# Reading a Binder Interface on a MafI Family Immunity Protein

The target is a MafI family immunity protein from Actinomycetes, and the binder is an antibody Fv with a heavy chain (HC) and a light chain (LC), each numbered sequentially from its first residue.

Target sequence: MDAVEYTAEIKELLEESLISTPSVAVDVRDLLVAGEFSLAFDTMCSWIYEDELPISSDFYERLVRLSEDLGSHDLITLMHELVTG

Starting binder, HC then LC: VH: EVQLQESGPSLVKPSQTLSLTCSVTGDSFTKLMLSWIRKFPGNKLEYMGYIFGNGRAIYHPSLKSRISITRDTSKNQHYLQLSSVTTEDTATYYCANGAFKYWGEGTLVTVSA VL: DIVLTQSPATLSVTPGDSVSLSCRASQSVDIYLHWYQQKSHESPRLLIKYASTLLSGIPSRFSGSGSGTDFTLSINSVETEDFGMYFCQQRYTHVPTFGGGTKLEIK

Every structure and every verdict on binding here was computed; nothing was measured at the bench.

The modelled site is mostly helical, with a short loop stretch at S20 and T21 and another loop residue at E52. HC covered the middle. Its F29, M33 and F52 packed among target residues such as L39, T43, S46 and Y49, while the tip of CDR-H3 met E50 and K101 formed a salt bridge with E52. LC sat to one side, with Y32 and Y92 near P22, Y50 bonded to T21 and D51, and H94 to D27. The site therefore mixes greasy patches with acids. Each mutant below was built on the incumbent, the best design so far.

## The HC centre, over S46 and W47

The first mutant carried HC M33->I, in CDR-H1. It was expected to be a stronger binder than the starting design and became the incumbent. M33 had packed on target S46 alone. I33 packed on S46, W47 and E50, and its backbone hydrogen-bonded to E50. The pose also shifted, and nearby HC K31 picked up a salt bridge with D74. A compact, branched greasy side chain probably suits the space beside W47, though the shift may have contributed too.

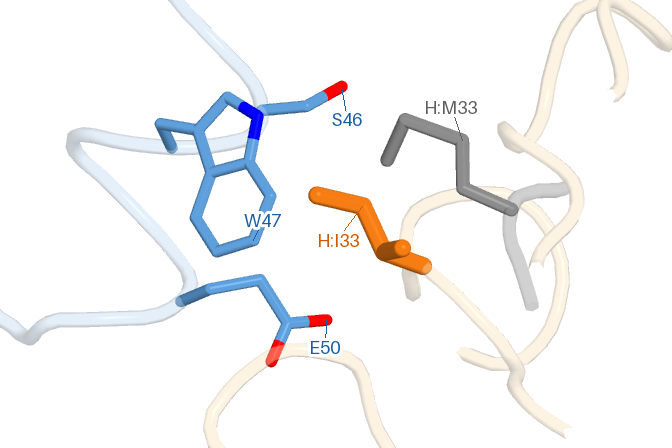
HC M33->I with target residues S46, W47 and E50; the old side chain is gray, the new one orange and the target blue. Only one of the repeated predictions is pictured each time, with dashes for its possible hydrogen bonds; a bond that most other predictions lack is treated as absent in the text.

Next came HC Y50->F, in CDR-H2. The modelled interface deteriorated, and I33 stayed in the incumbent without it. Y50 had packed on target W47, whereas F50 lost that contact and only brushed D27. The two side chains differ by a single hydroxyl, so that polar group seems to matter here, although the contacts do not show how.

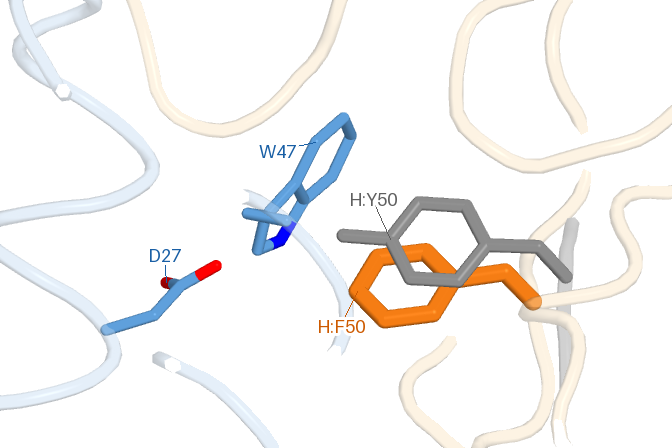
HC Y50->F with target residues D27 and W47.

## The LC loops beside P22

LC Y92->Q, in CDR-L3, was predicted to be neutral, and the incumbent was kept. Y92 packed on target P22 while its backbone bonded to S23. Q92 did both as well. The aromatic ring is apparently not essential at this spot, perhaps because a long, partly polar side chain can still cover P22.

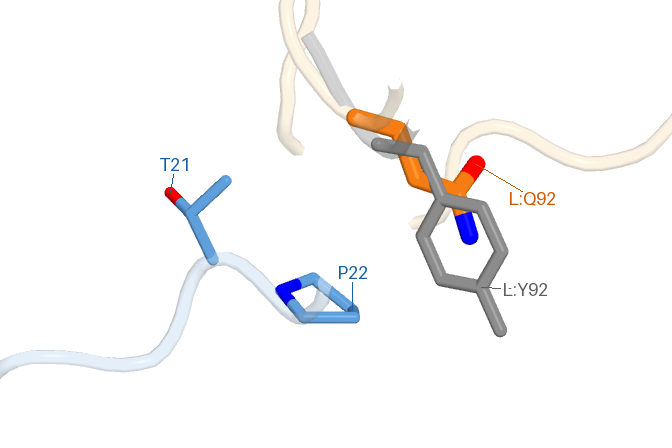
LC Y92->Q with target residues T21 and P22.

Two LC mutations then arrived together: Y32->K in CDR-L1 and Y92->V in CDR-L3. The pair was predicted to be strongly deleterious, so the incumbent stood. Y32 had packed on S20, T21 and P22 and hydrogen-bonded to the backbone of S20, next to Y92 on P22. The model found no reliable placement for the mutant, so there are no new contacts to compare. Both aromatic rings were lost at once, and the damage cannot be assigned to either.

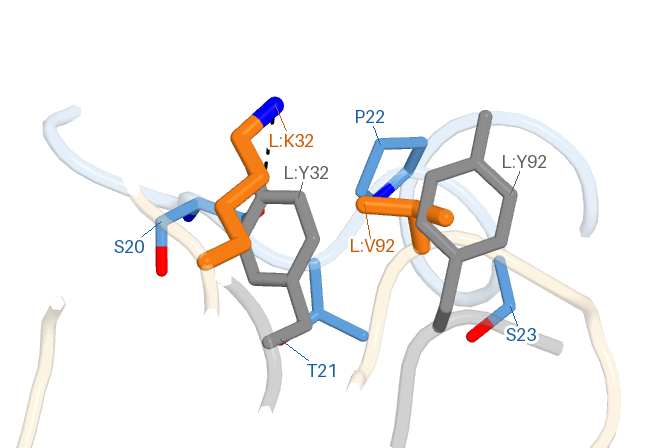
LC Y32->K and Y92->V with target residues S20, T21, P22 and S23.

## CDR-H2 over L39 and T43, and the edge of CDR-H1

HC R56->I, in CDR-H2, lowered predicted affinity, and R56 was retained. In the incumbent R56 lay against target L31 and L39, which looks like a place for a greasy residue. Yet the isoleucine mutant could not be placed with confidence. Isoleucine is shorter and has no charge, and the likely cost is the loss of a long, positive side chain at a site with acids nearby.

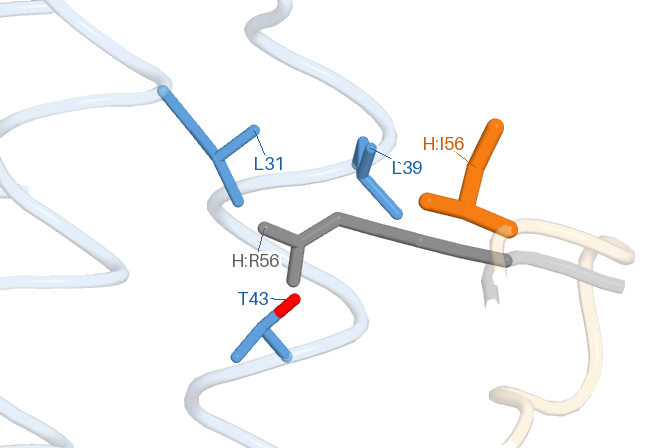
HC R56->I with target residues L31, L39 and T43.

The next mutant combined HC F52->T, in CDR-H2, with LC H94->N, in CDR-L3. Predicted affinity fell sharply, and neither mutation was carried forward. F52 had packed on target T43 and S46, and H94 on S23 and V26. The modelled complex was again too uncertain to yield contacts. Trading a large aromatic ring for small, polar threonine plausibly hurt, but H94->N may share the blame.

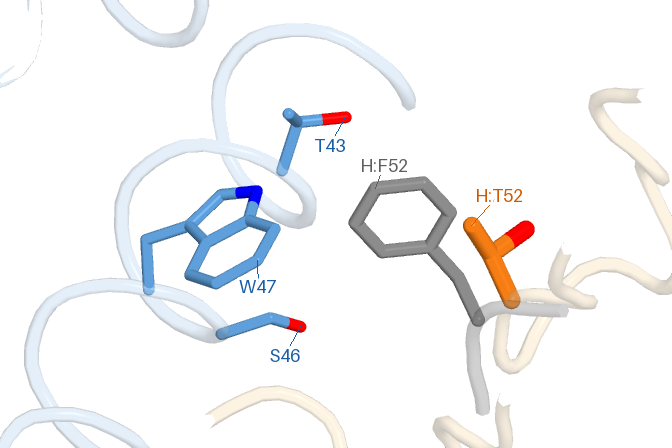
HC F52->T, laid onto the earlier design's pose, with target residues T43, S46 and W47.

HC S28->L, in CDR-H1, made no real difference to the predicted binding, so the incumbent did not change. S28 had touched target Y49; L28 packed on D74 and L78 instead. Greasy contact with L78 should help, but leucine gains little from sitting beside a charged aspartate, which may be why the swap came out even.

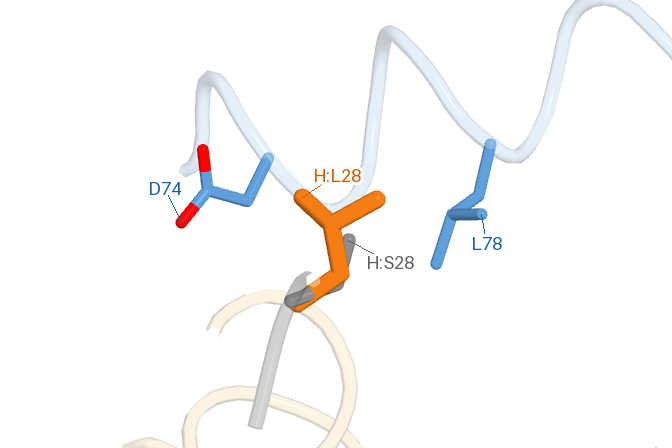
HC S28->L, with the old binder laid onto the new pose, and target residues D74 and L78.

## LC position 32, facing S20 to P22

LC Y32->G, in CDR-L1, removed the whole side chain. The modelled interface improved, and G32 joined I33 in the incumbent. On contacts alone this is surprising: Y32 had packed on target S20, T21 and P22 and bonded to the backbone of S20, and G32 touched nothing steadily. Elsewhere, HC N54 now packed on D42, LC Y50 packed on D51, and the side chain of LC H94 bonded to the backbone of S23. Perhaps the bulky tyrosine had kept its neighbours from settling well.

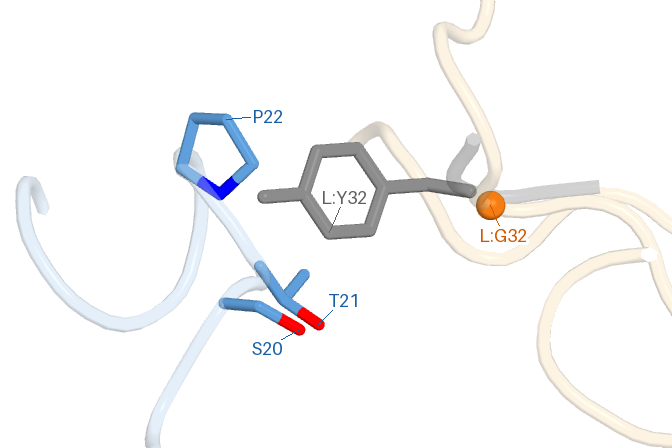
LC Y32->G with target residues S20, T21 and P22.

LC G32->H put a ring back at the same position. It was expected to be a weaker binder, and G32 stayed. H32 recovered the packing on S20, T21 and P22 and the bond to the backbone of S20, and added a bond to T21. Meanwhile, HC R56 lost its salt bridge with D27 and LC R91 lost its own with D51. The result fits the same inference: a bulky side chain at this position makes local contacts at the expense of better ones nearby.

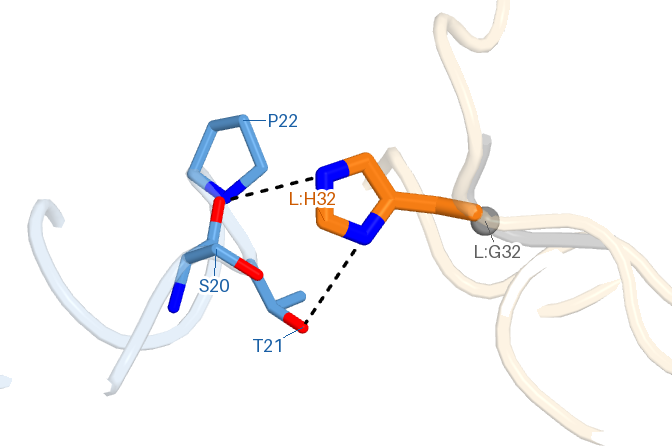
LC G32->H with target residues S20, T21 and P22.

## CDR-H3 at E50, and its neighbours

HC N97->L, in CDR-H3, was predicted to be deleterious, and the incumbent held. N97 had both packed on and hydrogen-bonded to target E50; L97 hardly met it. Leucine cannot hydrogen-bond through its side chain, so it is a poor partner for a charged glutamate.

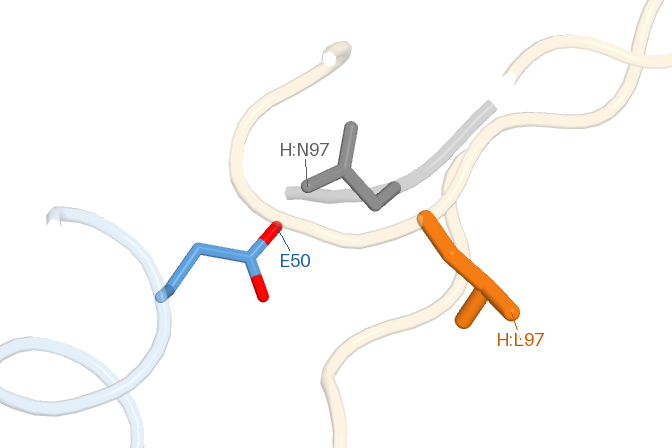
HC N97->L with target residue E50.

HC R56->P, in CDR-H2, was then tried together with LC Y92->N, in CDR-L3. The double mutant was expected to bind less well, and both original residues remained. R56 had formed a salt bridge with target D27, bonded to T43 and packed on L39, while P56 made no lasting contact. N92 still packed on P22 and bonded to S23. The contacts point towards the lost arginine charge, but the pair was never separated.

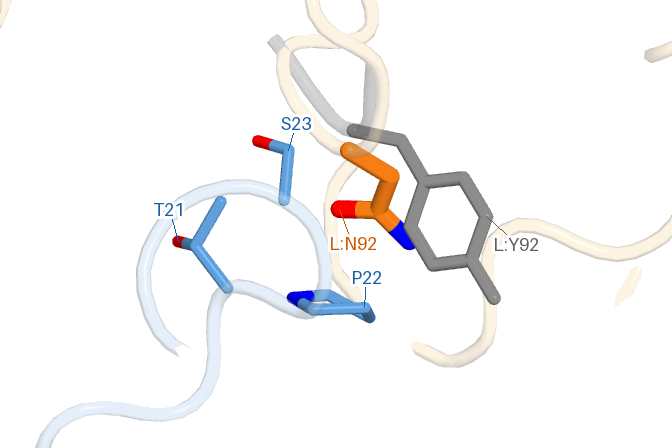
LC Y92->N with target residues T21, P22 and S23.

HC G98->L, also in CDR-H3, was predicted to be severely deleterious and was dropped. The backbone of G98 had hydrogen-bonded to E50. L98 packed on W47 instead, the bond disappeared, and HC I33 and Y50 lost their own contacts with W47. A large side chain probably has no room here without displacing its neighbours.

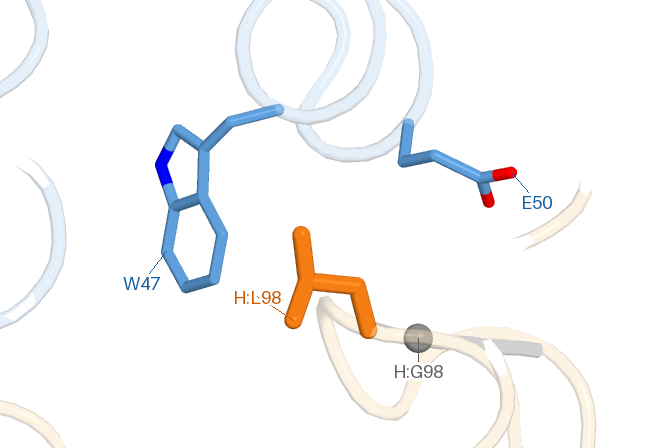
HC G98->L with target residues W47 and E50.

A gentler change at the same position, HC G98->A, came paired with HC Y102->H, both in CDR-H3. Predicted affinity again dropped steeply, and the incumbent was untouched. A98 barely reached W47 and E50, and the backbone bond to E50 was gone. Residue 102 made no steady target contact before or after. Even a methyl group may be too much at position 98, though Y102->H could have played a part.

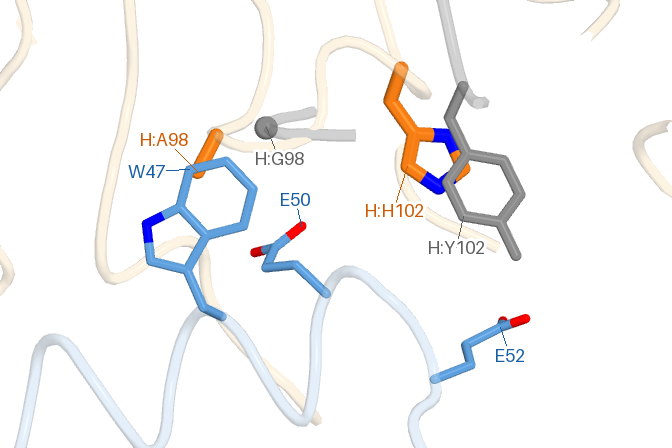
HC G98->A and Y102->H with target residues W47, E50 and E52.

## CDR-H1 and the acids around it

HC K31->R, in CDR-H1, was predicted to be beneficial, and R31 entered the incumbent. K31 had packed on target D74 and L78. R31 kept both, added L75, and formed salt bridges with D42 and D74. Both residues are positive, but arginine's broader charged group is better able to serve two acids at once.

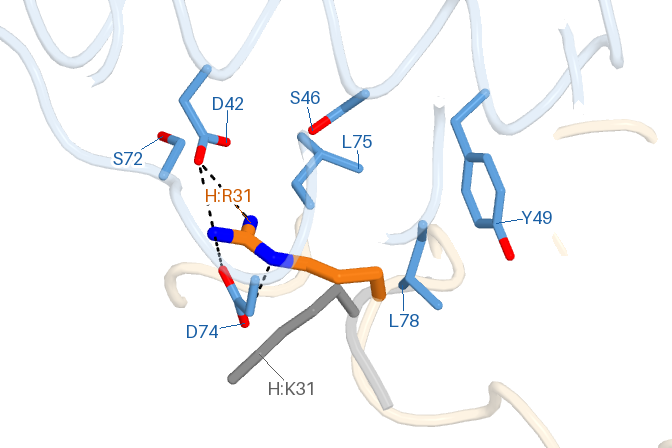
HC K31->R with target residues D42, S46, Y49, S72, D74, L75 and L78.

HC L32->H, in CDR-H1, and LC Y50->F, in CDR-L2, were introduced together. Computed binding strengthened once more, and both were carried forward. L32 had scarcely touched target E50, whereas H32 packed on Y49 and E50 and hydrogen-bonded to E50. F50 kept its packing on D51 but gave up the tyrosine's hydrogen bond, while nearby LC K49 gained a salt bridge with E52. A polar ring beside a glutamate is the more natural source of the gain, but the two mutations were not tested apart.

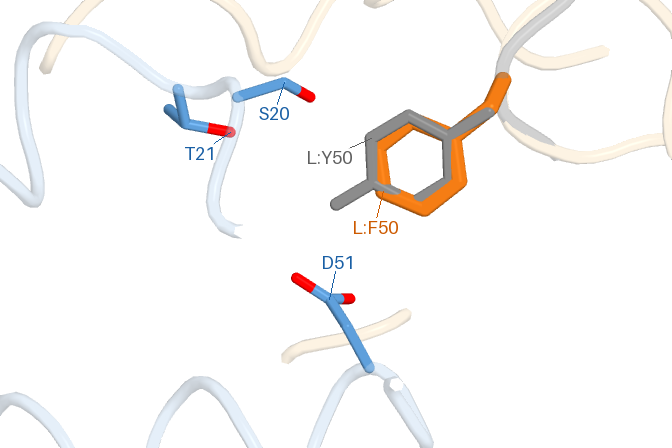
LC Y50->F with target residues S20, T21 and D51.

## The arginines facing D27 and D51

HC R56->Y, in CDR-H2, was expected to be a far weaker binder, so R56 stayed. Y56 still packed on target L39, but the salt bridge with D27 and the bond to T43 were lost. Size and greasy contact evidently did not make up for the missing positive charge in the model.

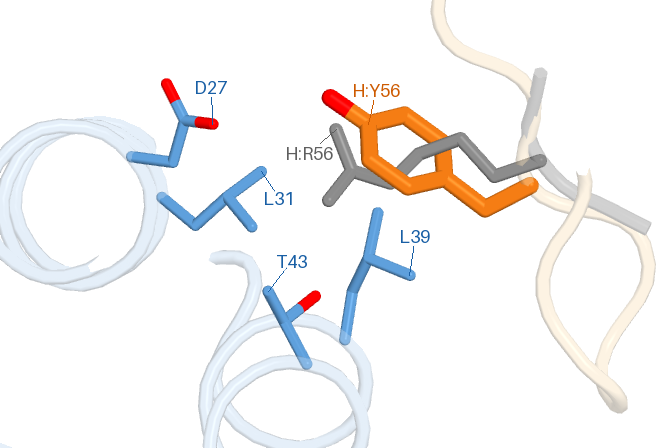
HC R56->Y with target residues D27, L31, L39 and T43.

LC R91->E and LC Y92->T, both in CDR-L3, formed the next mutant. The modelled interface deteriorated badly, and neither was kept. R91 had formed a salt bridge with target D51; E91 packed on T21 instead. T92 barely met P22, where Y92 had packed. HC R31 also lost its salt bridge with D42. Placing a negative charge near an aspartate is a likely cause, but the smaller residue at 92 may have added to it.

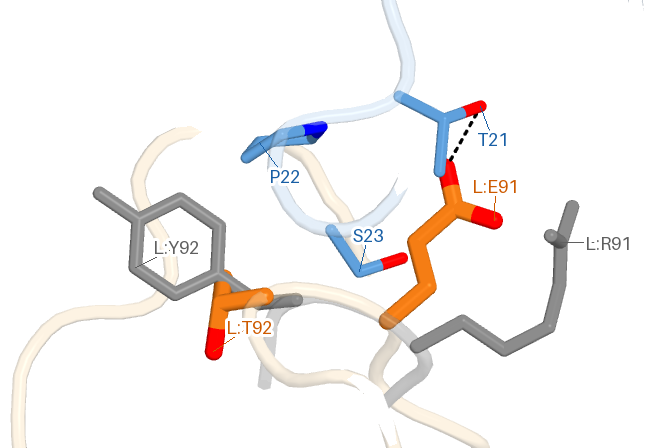
LC R91->E and Y92->T, with the old binder laid onto the new pose, and target residues T21, P22 and S23.

## The design that came through

The overall best is the incumbent left standing here, with HC K31->R, L32->H and M33->I, and LC Y32->G and Y50->F. It is predicted to bind far more strongly than the starting design.

Final binder, HC then LC: VH: EVQLQESGPSLVKPSQTLSLTCSVTGDSFTRHILSWIRKFPGNKLEYMGYIFGNGRAIYHPSLKSRISITRDTSKNQHYLQLSSVTTEDTATYYCANGAFKYWGEGTLVTVSA VL: DIVLTQSPATLSVTPGDSVSLSCRASQSVDIGLHWYQQKSHESPRLLIKFASTLLSGIPSRFSGSGSGTDFTLSINSVETEDFGMYFCQQRYTHVPTFGGGTKLEIK

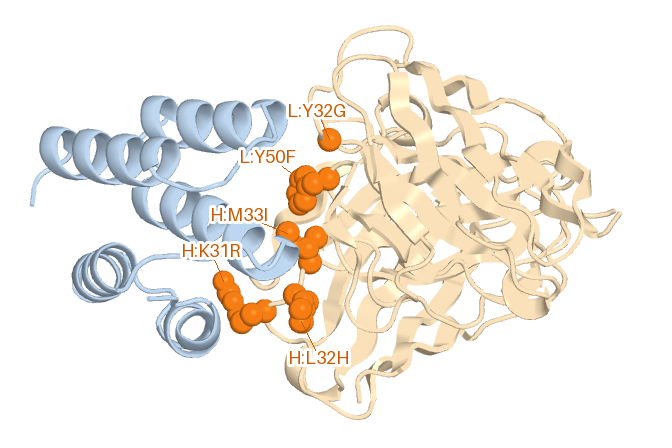
The whole final complex, with the target in pale blue, the binder in pale orange and the side chains that differ from the start as orange spheres.

## What this target wants from a binder

The predictions favor positive side chains opposite the target's acids. At HC 31, arginine is preferred to lysine, reaching D42 and D74. At HC 56, isoleucine and tyrosine each fell short alone, and proline did so in a pair, so arginine is best kept facing D27. Arginine at LC 91 suits D51, though its replacement was tested only alongside another change.

Around E50, they favor polar partners and a tight fit. N97 of HC should stay polar, and H32 looks helpful, with some doubt because it arrived with LC Y50->F. HC 98 should remain glycine: leucine failed there alone, and alanine failed in a pair.

Near W47, isoleucine at HC 33 and tyrosine at HC 50 are preferred. An aromatic residue at HC 52 is probably worth keeping, although its only replacement was tested in a pair.

On the LC side, less can be more. Glycine at position 32 was favored over both tyrosine and histidine, despite their extra contacts. Position 92 accepts glutamine as readily as tyrosine; the smaller residues tried there appeared only in losing pairs, so their own effect is unknown.

The things to avoid are uncharged replacements for the key arginine at HC 56, greasy side chains aimed at E50, and bulk at HC 98 or LC 32. A new contact is worth having only if it does not cost the interface a better one.